# A helical minibinder against a DUF2958 protein

A tyrosine lies on a strand in the middle of this binding site, offering a flat ring for packing and a hydroxyl for hydrogen bonding. Around it are nonpolar side chains, several acidic residues and a loop. The target is a DUF2958 domain-containing protein from an unclassified Dyadobacter, possibly just one domain of it.

Target sequence: MSQMIPQNLIEIMIHNAQEVQNDLGKDHSPVVKLHSKYGRAIWLLSELDPVNNIAFGLCDLGQGKPELSYVSLTDLASIKHARLKVPMVEADPGFDGKYPMSIYLKAAKAAGRVVEDDAVLLKV

Starting binder, 75 residues: MAKEIIEVRIAALLRLIADAGGSEEDFQRYREKFRRLLESLRSSGSPLTDEDFEELKRFFQEVLAAARRRRAEQQ

All structures and binding effects here are computed, and none has been measured.

The tyrosine is the target's Y70. The binder lays helix 1 across it and brings helix 3 alongside. Each variant carries substitutions in the binder and is compared with the parent sequence, the best design up to that point.

## Helix 3 and the tyrosine face

If we change E to I at position 7, A to G at 18, L to A at 56 and R to L at 71, binding is likely to be much better. The binder's R71 had hydrogen bonded to the target's S72 and formed a salt bridge with its D75. Leucine instead packs against the target's N52 and I54, and the binder's L64 gains contact with target Q21. Covering nonpolar surface may be worth more than those polar bonds, though the other substitutions, which make little or no contact, could also contribute. This variant becomes the parent sequence.

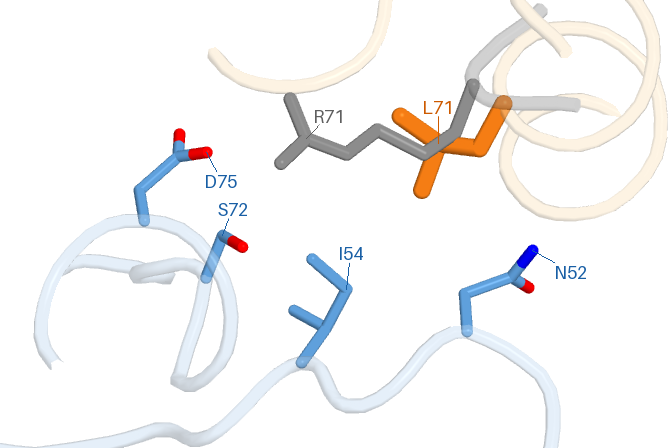
R to L at position 71 near target N52, I54, S72 and D75, with the old side chain gray, the new one orange and target residues blue. Throughout, dashed lines are the polar contacts of just the one model drawn; only those that persist from model to model count as bonds in the text.

Predicted binding, given A to F at position 12, F to M at 60 and R to K at 68, drops sharply. The new phenylalanine reaches the target's I54 as well as Y70, but the binder shifts and its L13 and L16 lose Y70. A large ring may wedge helix 1 out of place. Methionine also gives up target Q21, and lysine loses the salt bridge to target D49, so the cause is uncertain. The parent sequence stays.

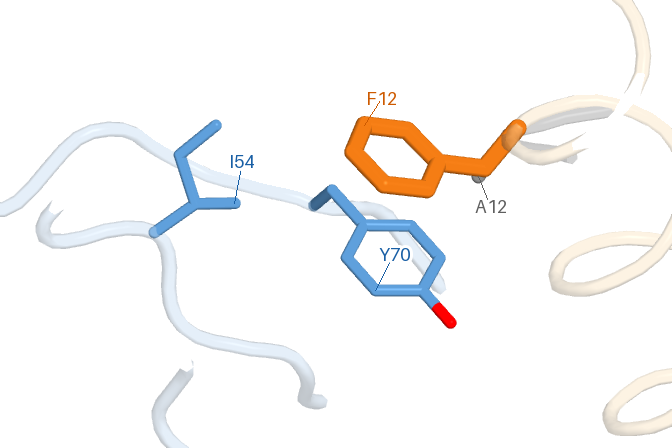
A to F at position 12 near target I54 and Y70, with the old binder laid onto the new pose.

Changing L to M at position 16, F to R at 53 and Q to R at 74 is expected to improve binding. Leucine packed only on the target's Y70, while the longer, flexible methionine also reaches its I54 and V71. That wider coverage is a plausible cause, although it is not tested alone. The binder's R53 just grazes target D23, and its R74 has no steady partner in this model. All three are carried forward.

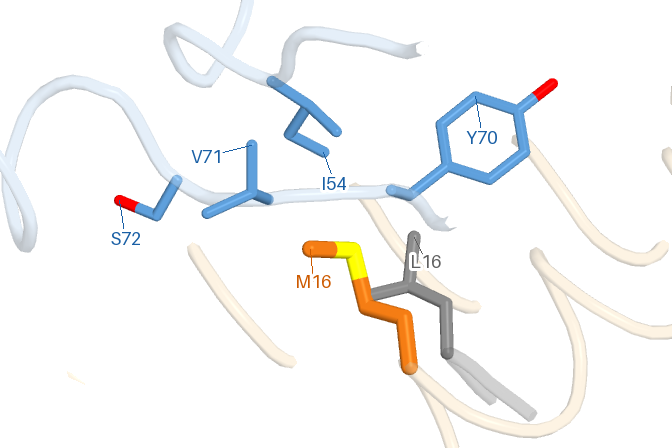
L to M at position 16, with target I54, Y70, V71 and S72.

## The loop pocket and nearby side chains

With R to E at position 9 and A to I at 56, binding is likely to be far poorer. The binder's R9 packs on the target's V20, F56 and Y70, hydrogen bonds to the backbone of L24 and K26, and forms a salt bridge with E47. Glutamate holds none of these contacts, isoleucine makes no steady one, and the binder adopts a different pose. A negative charge probably suits neither E47 nor the loop's carbonyl oxygens. The variant is set aside.

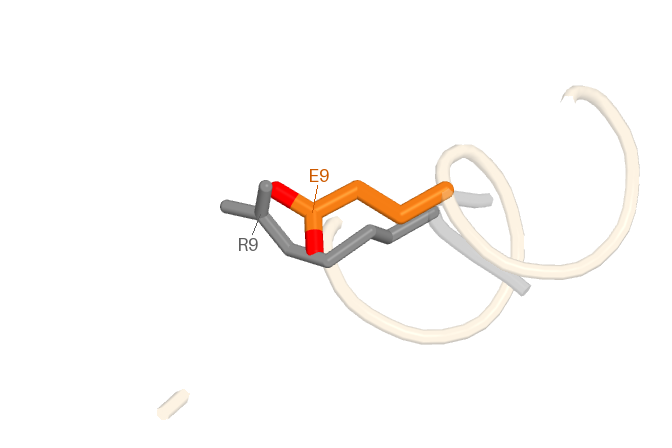
R to E at position 9, with the old binder laid onto the new pose and no target residue close enough to draw.

Modelled binding, given R to K at position 68 and L to V at 71, falls. Lysine trades arginine's salt bridge with target D49 and packing on V51 for a contact with N52. Valine keeps the target's I54 but no longer reaches N52. Both substitutions look conservative, yet both shorten a side chain that may need its full reach. Neither is kept.

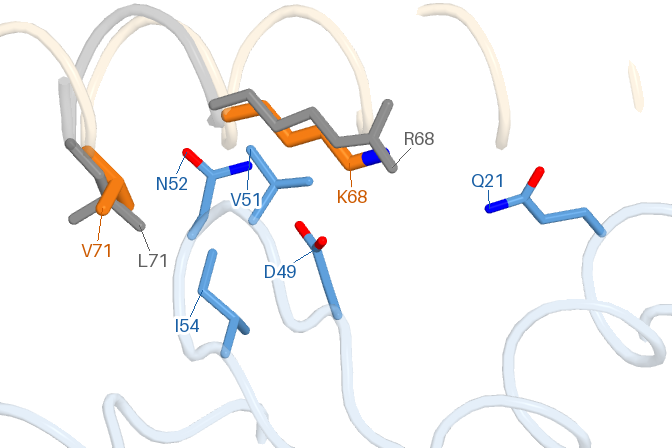
R to K at position 68 and L to V at 71, with target Q21, D49, V51, N52 and I54.

Changing L to G at position 13 and M to A at 16 is expected to weaken binding greatly. Both new residues only brush the target's Y70, and position 16 loses target I54 and V71. This probably leaves the central nonpolar patch poorly covered, and glycine may also loosen the helix. The parent sequence is unchanged.

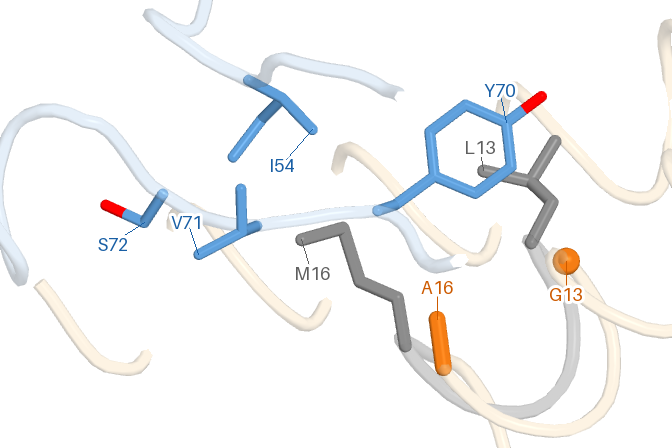
M to A at position 16 and L to G at 13, with target I54, Y70, V71 and S72.

If we substitute R to Y at position 9, A to I at 12 and M to V at 16, binding is likely to be much poorer. No reliable pose emerges, so there are no new contacts to read. Tyrosine cannot supply arginine's charge, isoleucine may crowd the target's S69 and Y70, and valine lacks methionine's reach. None is retained.

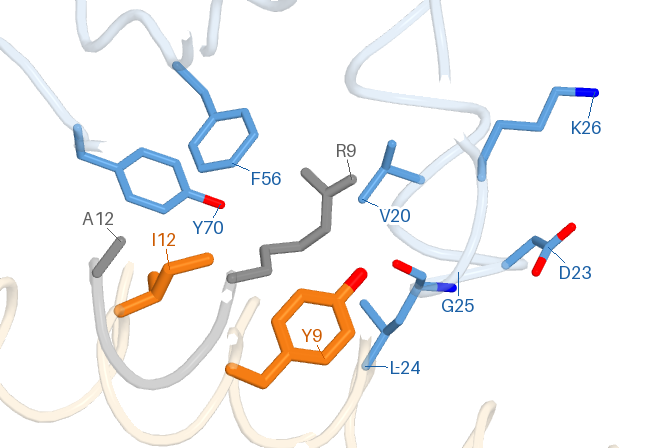
R to Y at position 9 and A to I at 12, laid onto the earlier pose near target V20, the D23 to K26 loop, F56 and Y70.

Computed binding, given I to V at position 5, A to V at 12, L to F at 13 and R to F at 53, drops steeply. Again the binder cannot be placed with confidence. Positions 12 and 13 both rest on the target's Y70 in the parent sequence, so added bulk there is a suspect, though the substitutions cannot be separated. This variant is dropped too.

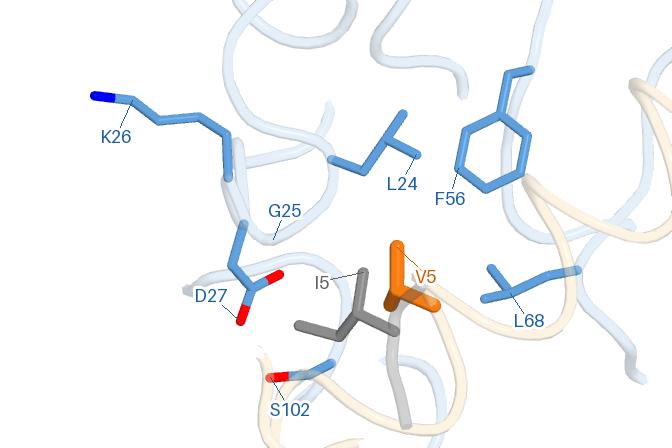
I to V at position 5, with the target's L24 to D27 loop, F56, L68 and S102.

## Outer positions and the start of helix 1

Changing A to L at position 20 and Q to E at 28 is expected to improve binding. Neither position holds a steady contact with the target before or after, so the interface does not explain the gain. An effect on the binder's own fold is possible. This variant becomes the parent sequence.

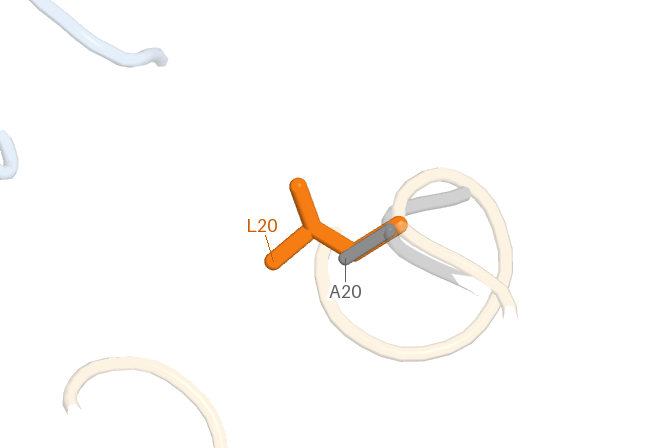
A to L at position 20, with no target residue close enough to draw.

With I to T at position 5 and S to A at 43, binding is likely to be comparable. Isoleucine packs on the target's G25 and D27, while the smaller threonine keeps only G25. Position 43, in helix 2, has no steady target contact. The parent sequence stays.

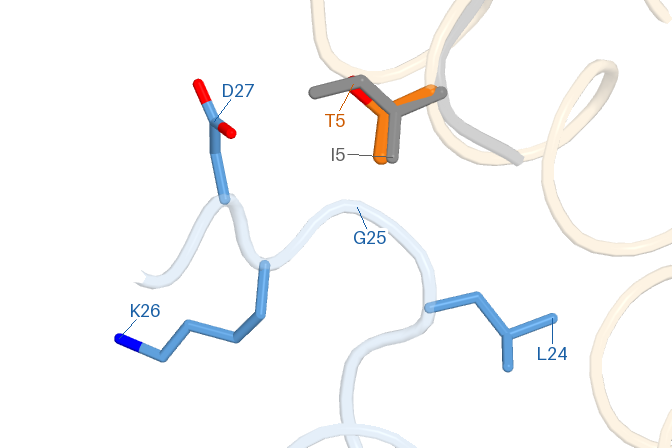
I to T at position 5, with target L24, G25, K26 and D27.

Predicted binding, given I to T at position 5 and A to Q at 65, stays level. Threonine again keeps target G25, and glutamine finds no steady partner. Nearby, the binder's I6 loses G25 and its K57 picks up target L24. These small exchanges seem to matter little, and the variant is not adopted.

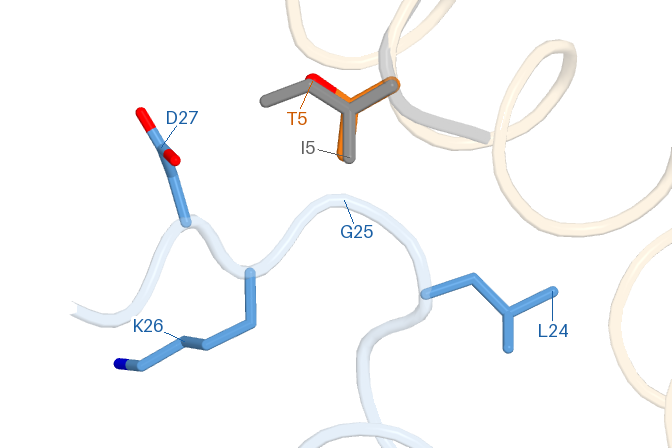
I to T at position 5, beside the target's L24 to D27 loop.

Combining I to T at position 5 with L to V at 38 and L to I at 41 is expected to leave binding about as it is. The helix 2 positions make no steady target contact, and threonine behaves as before. Its similar showing in three backgrounds suggests that packing on target D27 is dispensable. The parent sequence remains.

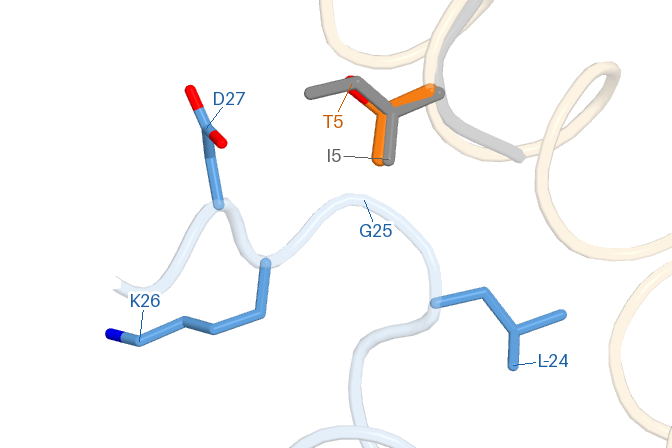
I to T at position 5, shown against target L24, G25, K26 and D27.

## Charged side chains along the strands

If we change L to M at position 13 and R to L at 15, binding is likely to be poorer. Methionine still packs on the target's Y70. Leucine, however, loses arginine's salt bridge to target E67 and hydrogen bond to the L68 backbone, and the binder's R9 loses a hydrogen bond it makes to Y70 in this parent sequence. The missing polar contacts are the likelier cause, and neither substitution is kept.

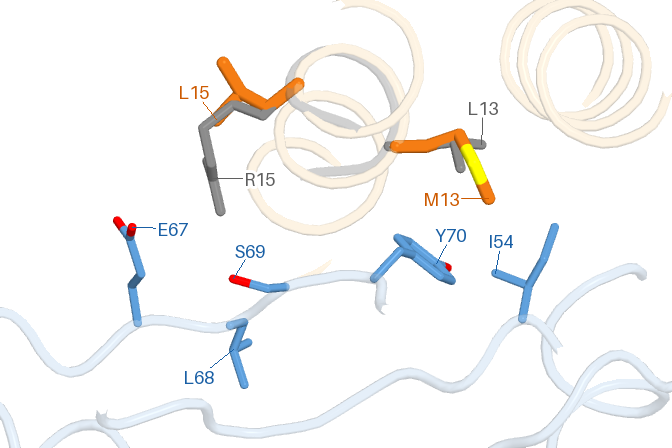
R to L at position 15 and L to M at 13, with target I54, E67, L68, S69 and Y70.

Modelled binding, given I to L at position 5, R to M at 15 and M to Q at 16, drops a long way. Leucine preserves isoleucine's loop contacts, but methionine holds neither target E67 nor L68. Glutamine is about as long as the methionine it replaces, yet only skims the target's I54 and Y70, suggesting that this patch needs nonpolar character as well as reach. The variant is discarded.

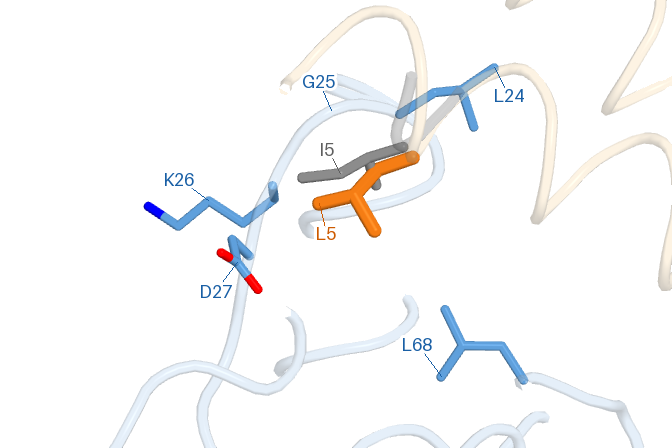
I to L at position 5, with the target's L24 to D27 loop and L68.

Changing I to W at position 6, R to F at 9, K to E at 57 and L to M at 64 is expected to weaken binding severely. The model finds no dependable pose. Phenylalanine cannot reproduce arginine's polar bonds, tryptophan may crowd the target's L24 and G25, and the lysine that hydrogen bonded to its N22 is gone. Any of these could contribute, and the parent sequence stands.

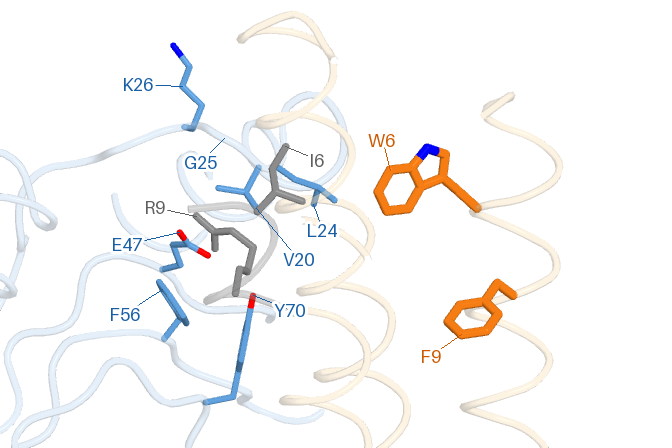
R to F at position 9 and I to W at 6, laid onto the earlier pose near target V20, L24, G25, K26, E47, F56 and Y70.

With R to H at position 9, I to F at 10 and R to K at 15, binding is likely to be far poorer. Histidine packs on the target's V20 and F56 and hydrogen bonds to E47, but loses the salt bridge, the loop backbone and Y70. Phenylalanine packs more fully on target L24, while lysine only grazes E67. Arginine's broad, charged tip, able to bond in several directions, seems hard to imitate at either 9 or 15. Nothing is carried forward.

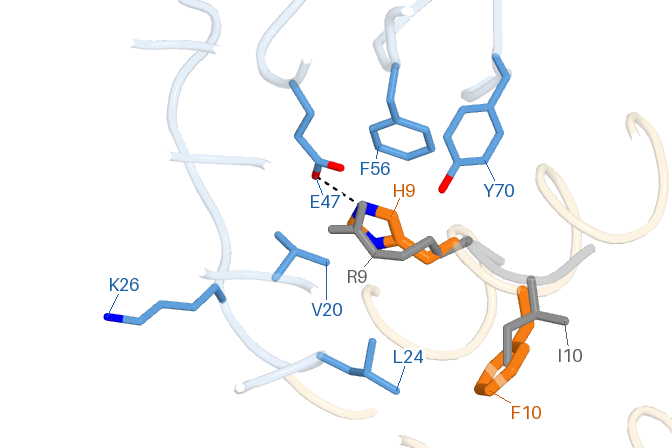
R to H at position 9 and I to F at 10, with target V20, L24, K26, E47, F56 and Y70.

Computed binding, given R to N at position 9 and F to D at 60, falls heavily, and no trustworthy pose remains. Asparagine is probably too short to link the target's E47 to its loop. Aspartate puts a charge where phenylalanine covered the target's L24 and Y70. Both are left behind.

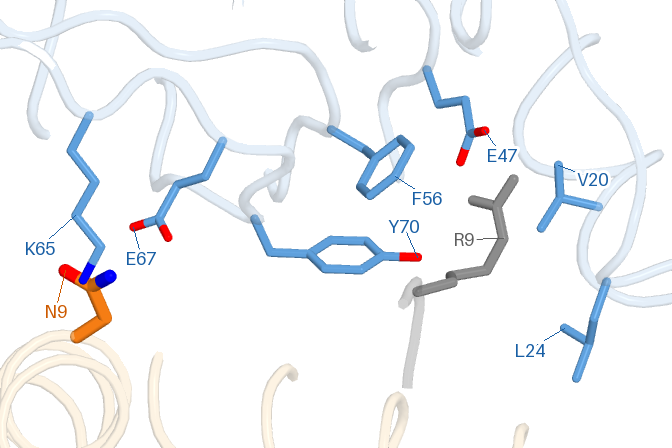
R to N at position 9, laid onto the earlier pose near target V20, L24, E47, F56, K65, E67 and Y70.

Changing R to Q at position 15 and L to K at 71 is expected to weaken binding substantially. Lysine keeps leucine's packing on the target's N52 and I54 and adds a hydrogen bond to S72. Glutamine, though, loses target E67 and L68, and the binder's R9 slips off Y70. The loss at 15 is a likely contributor, and a charge beside target I54 may add to it. The parent sequence stays.

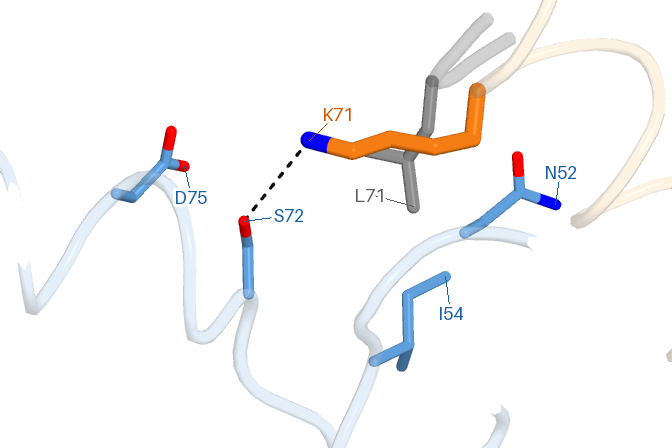
L to K at position 71, with target N52, I54, S72 and D75.

## The whole interface

The best design is the variant that introduced L20 and E28. It retains I7, G18, A56 and L71, along with M16, R53 and R74. Its modelled interface is confident, and its predicted binding is far better than the starting binder's.

Final sequence: MAKEIIIVRIAALLRMIGDLGGSEEDFERYREKFRRLLESLRSSGSPLTDEDREEAKRFFQEVLAAARRRLAERQ

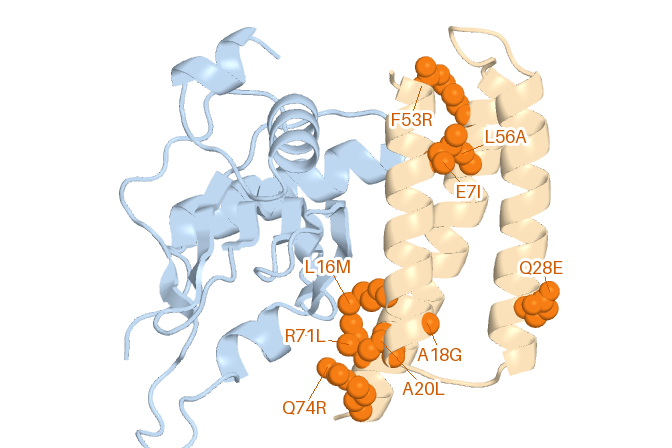
The final complex, with the target pale blue, the binder pale orange and side chains that differ from the start as orange spheres.

The predictions favor a nonpolar cover over the target's Y70, held between arginines on helix 1. The binder's R9 links target E47, the loop backbone and Y70, while its R15 holds target E67 and the L68 backbone. Every variant replacing either is predicted to bind worse, though each also carries other substitutions. Between them, the models prefer a small residue at 12, leucine at 13 and a long nonpolar side chain such as methionine at 16.

On helix 3, they favor phenylalanine at 60 against target L24 and Y70, arginine at 68 for target D49, and leucine at 71 against target N52 and I54. The binder's R74 also pairs with target D75 in the final model, and position 5 tolerates threonine. The predictions argue against bulk at 12, small or polar residues at 16, and assuming that lysine can stand in for arginine.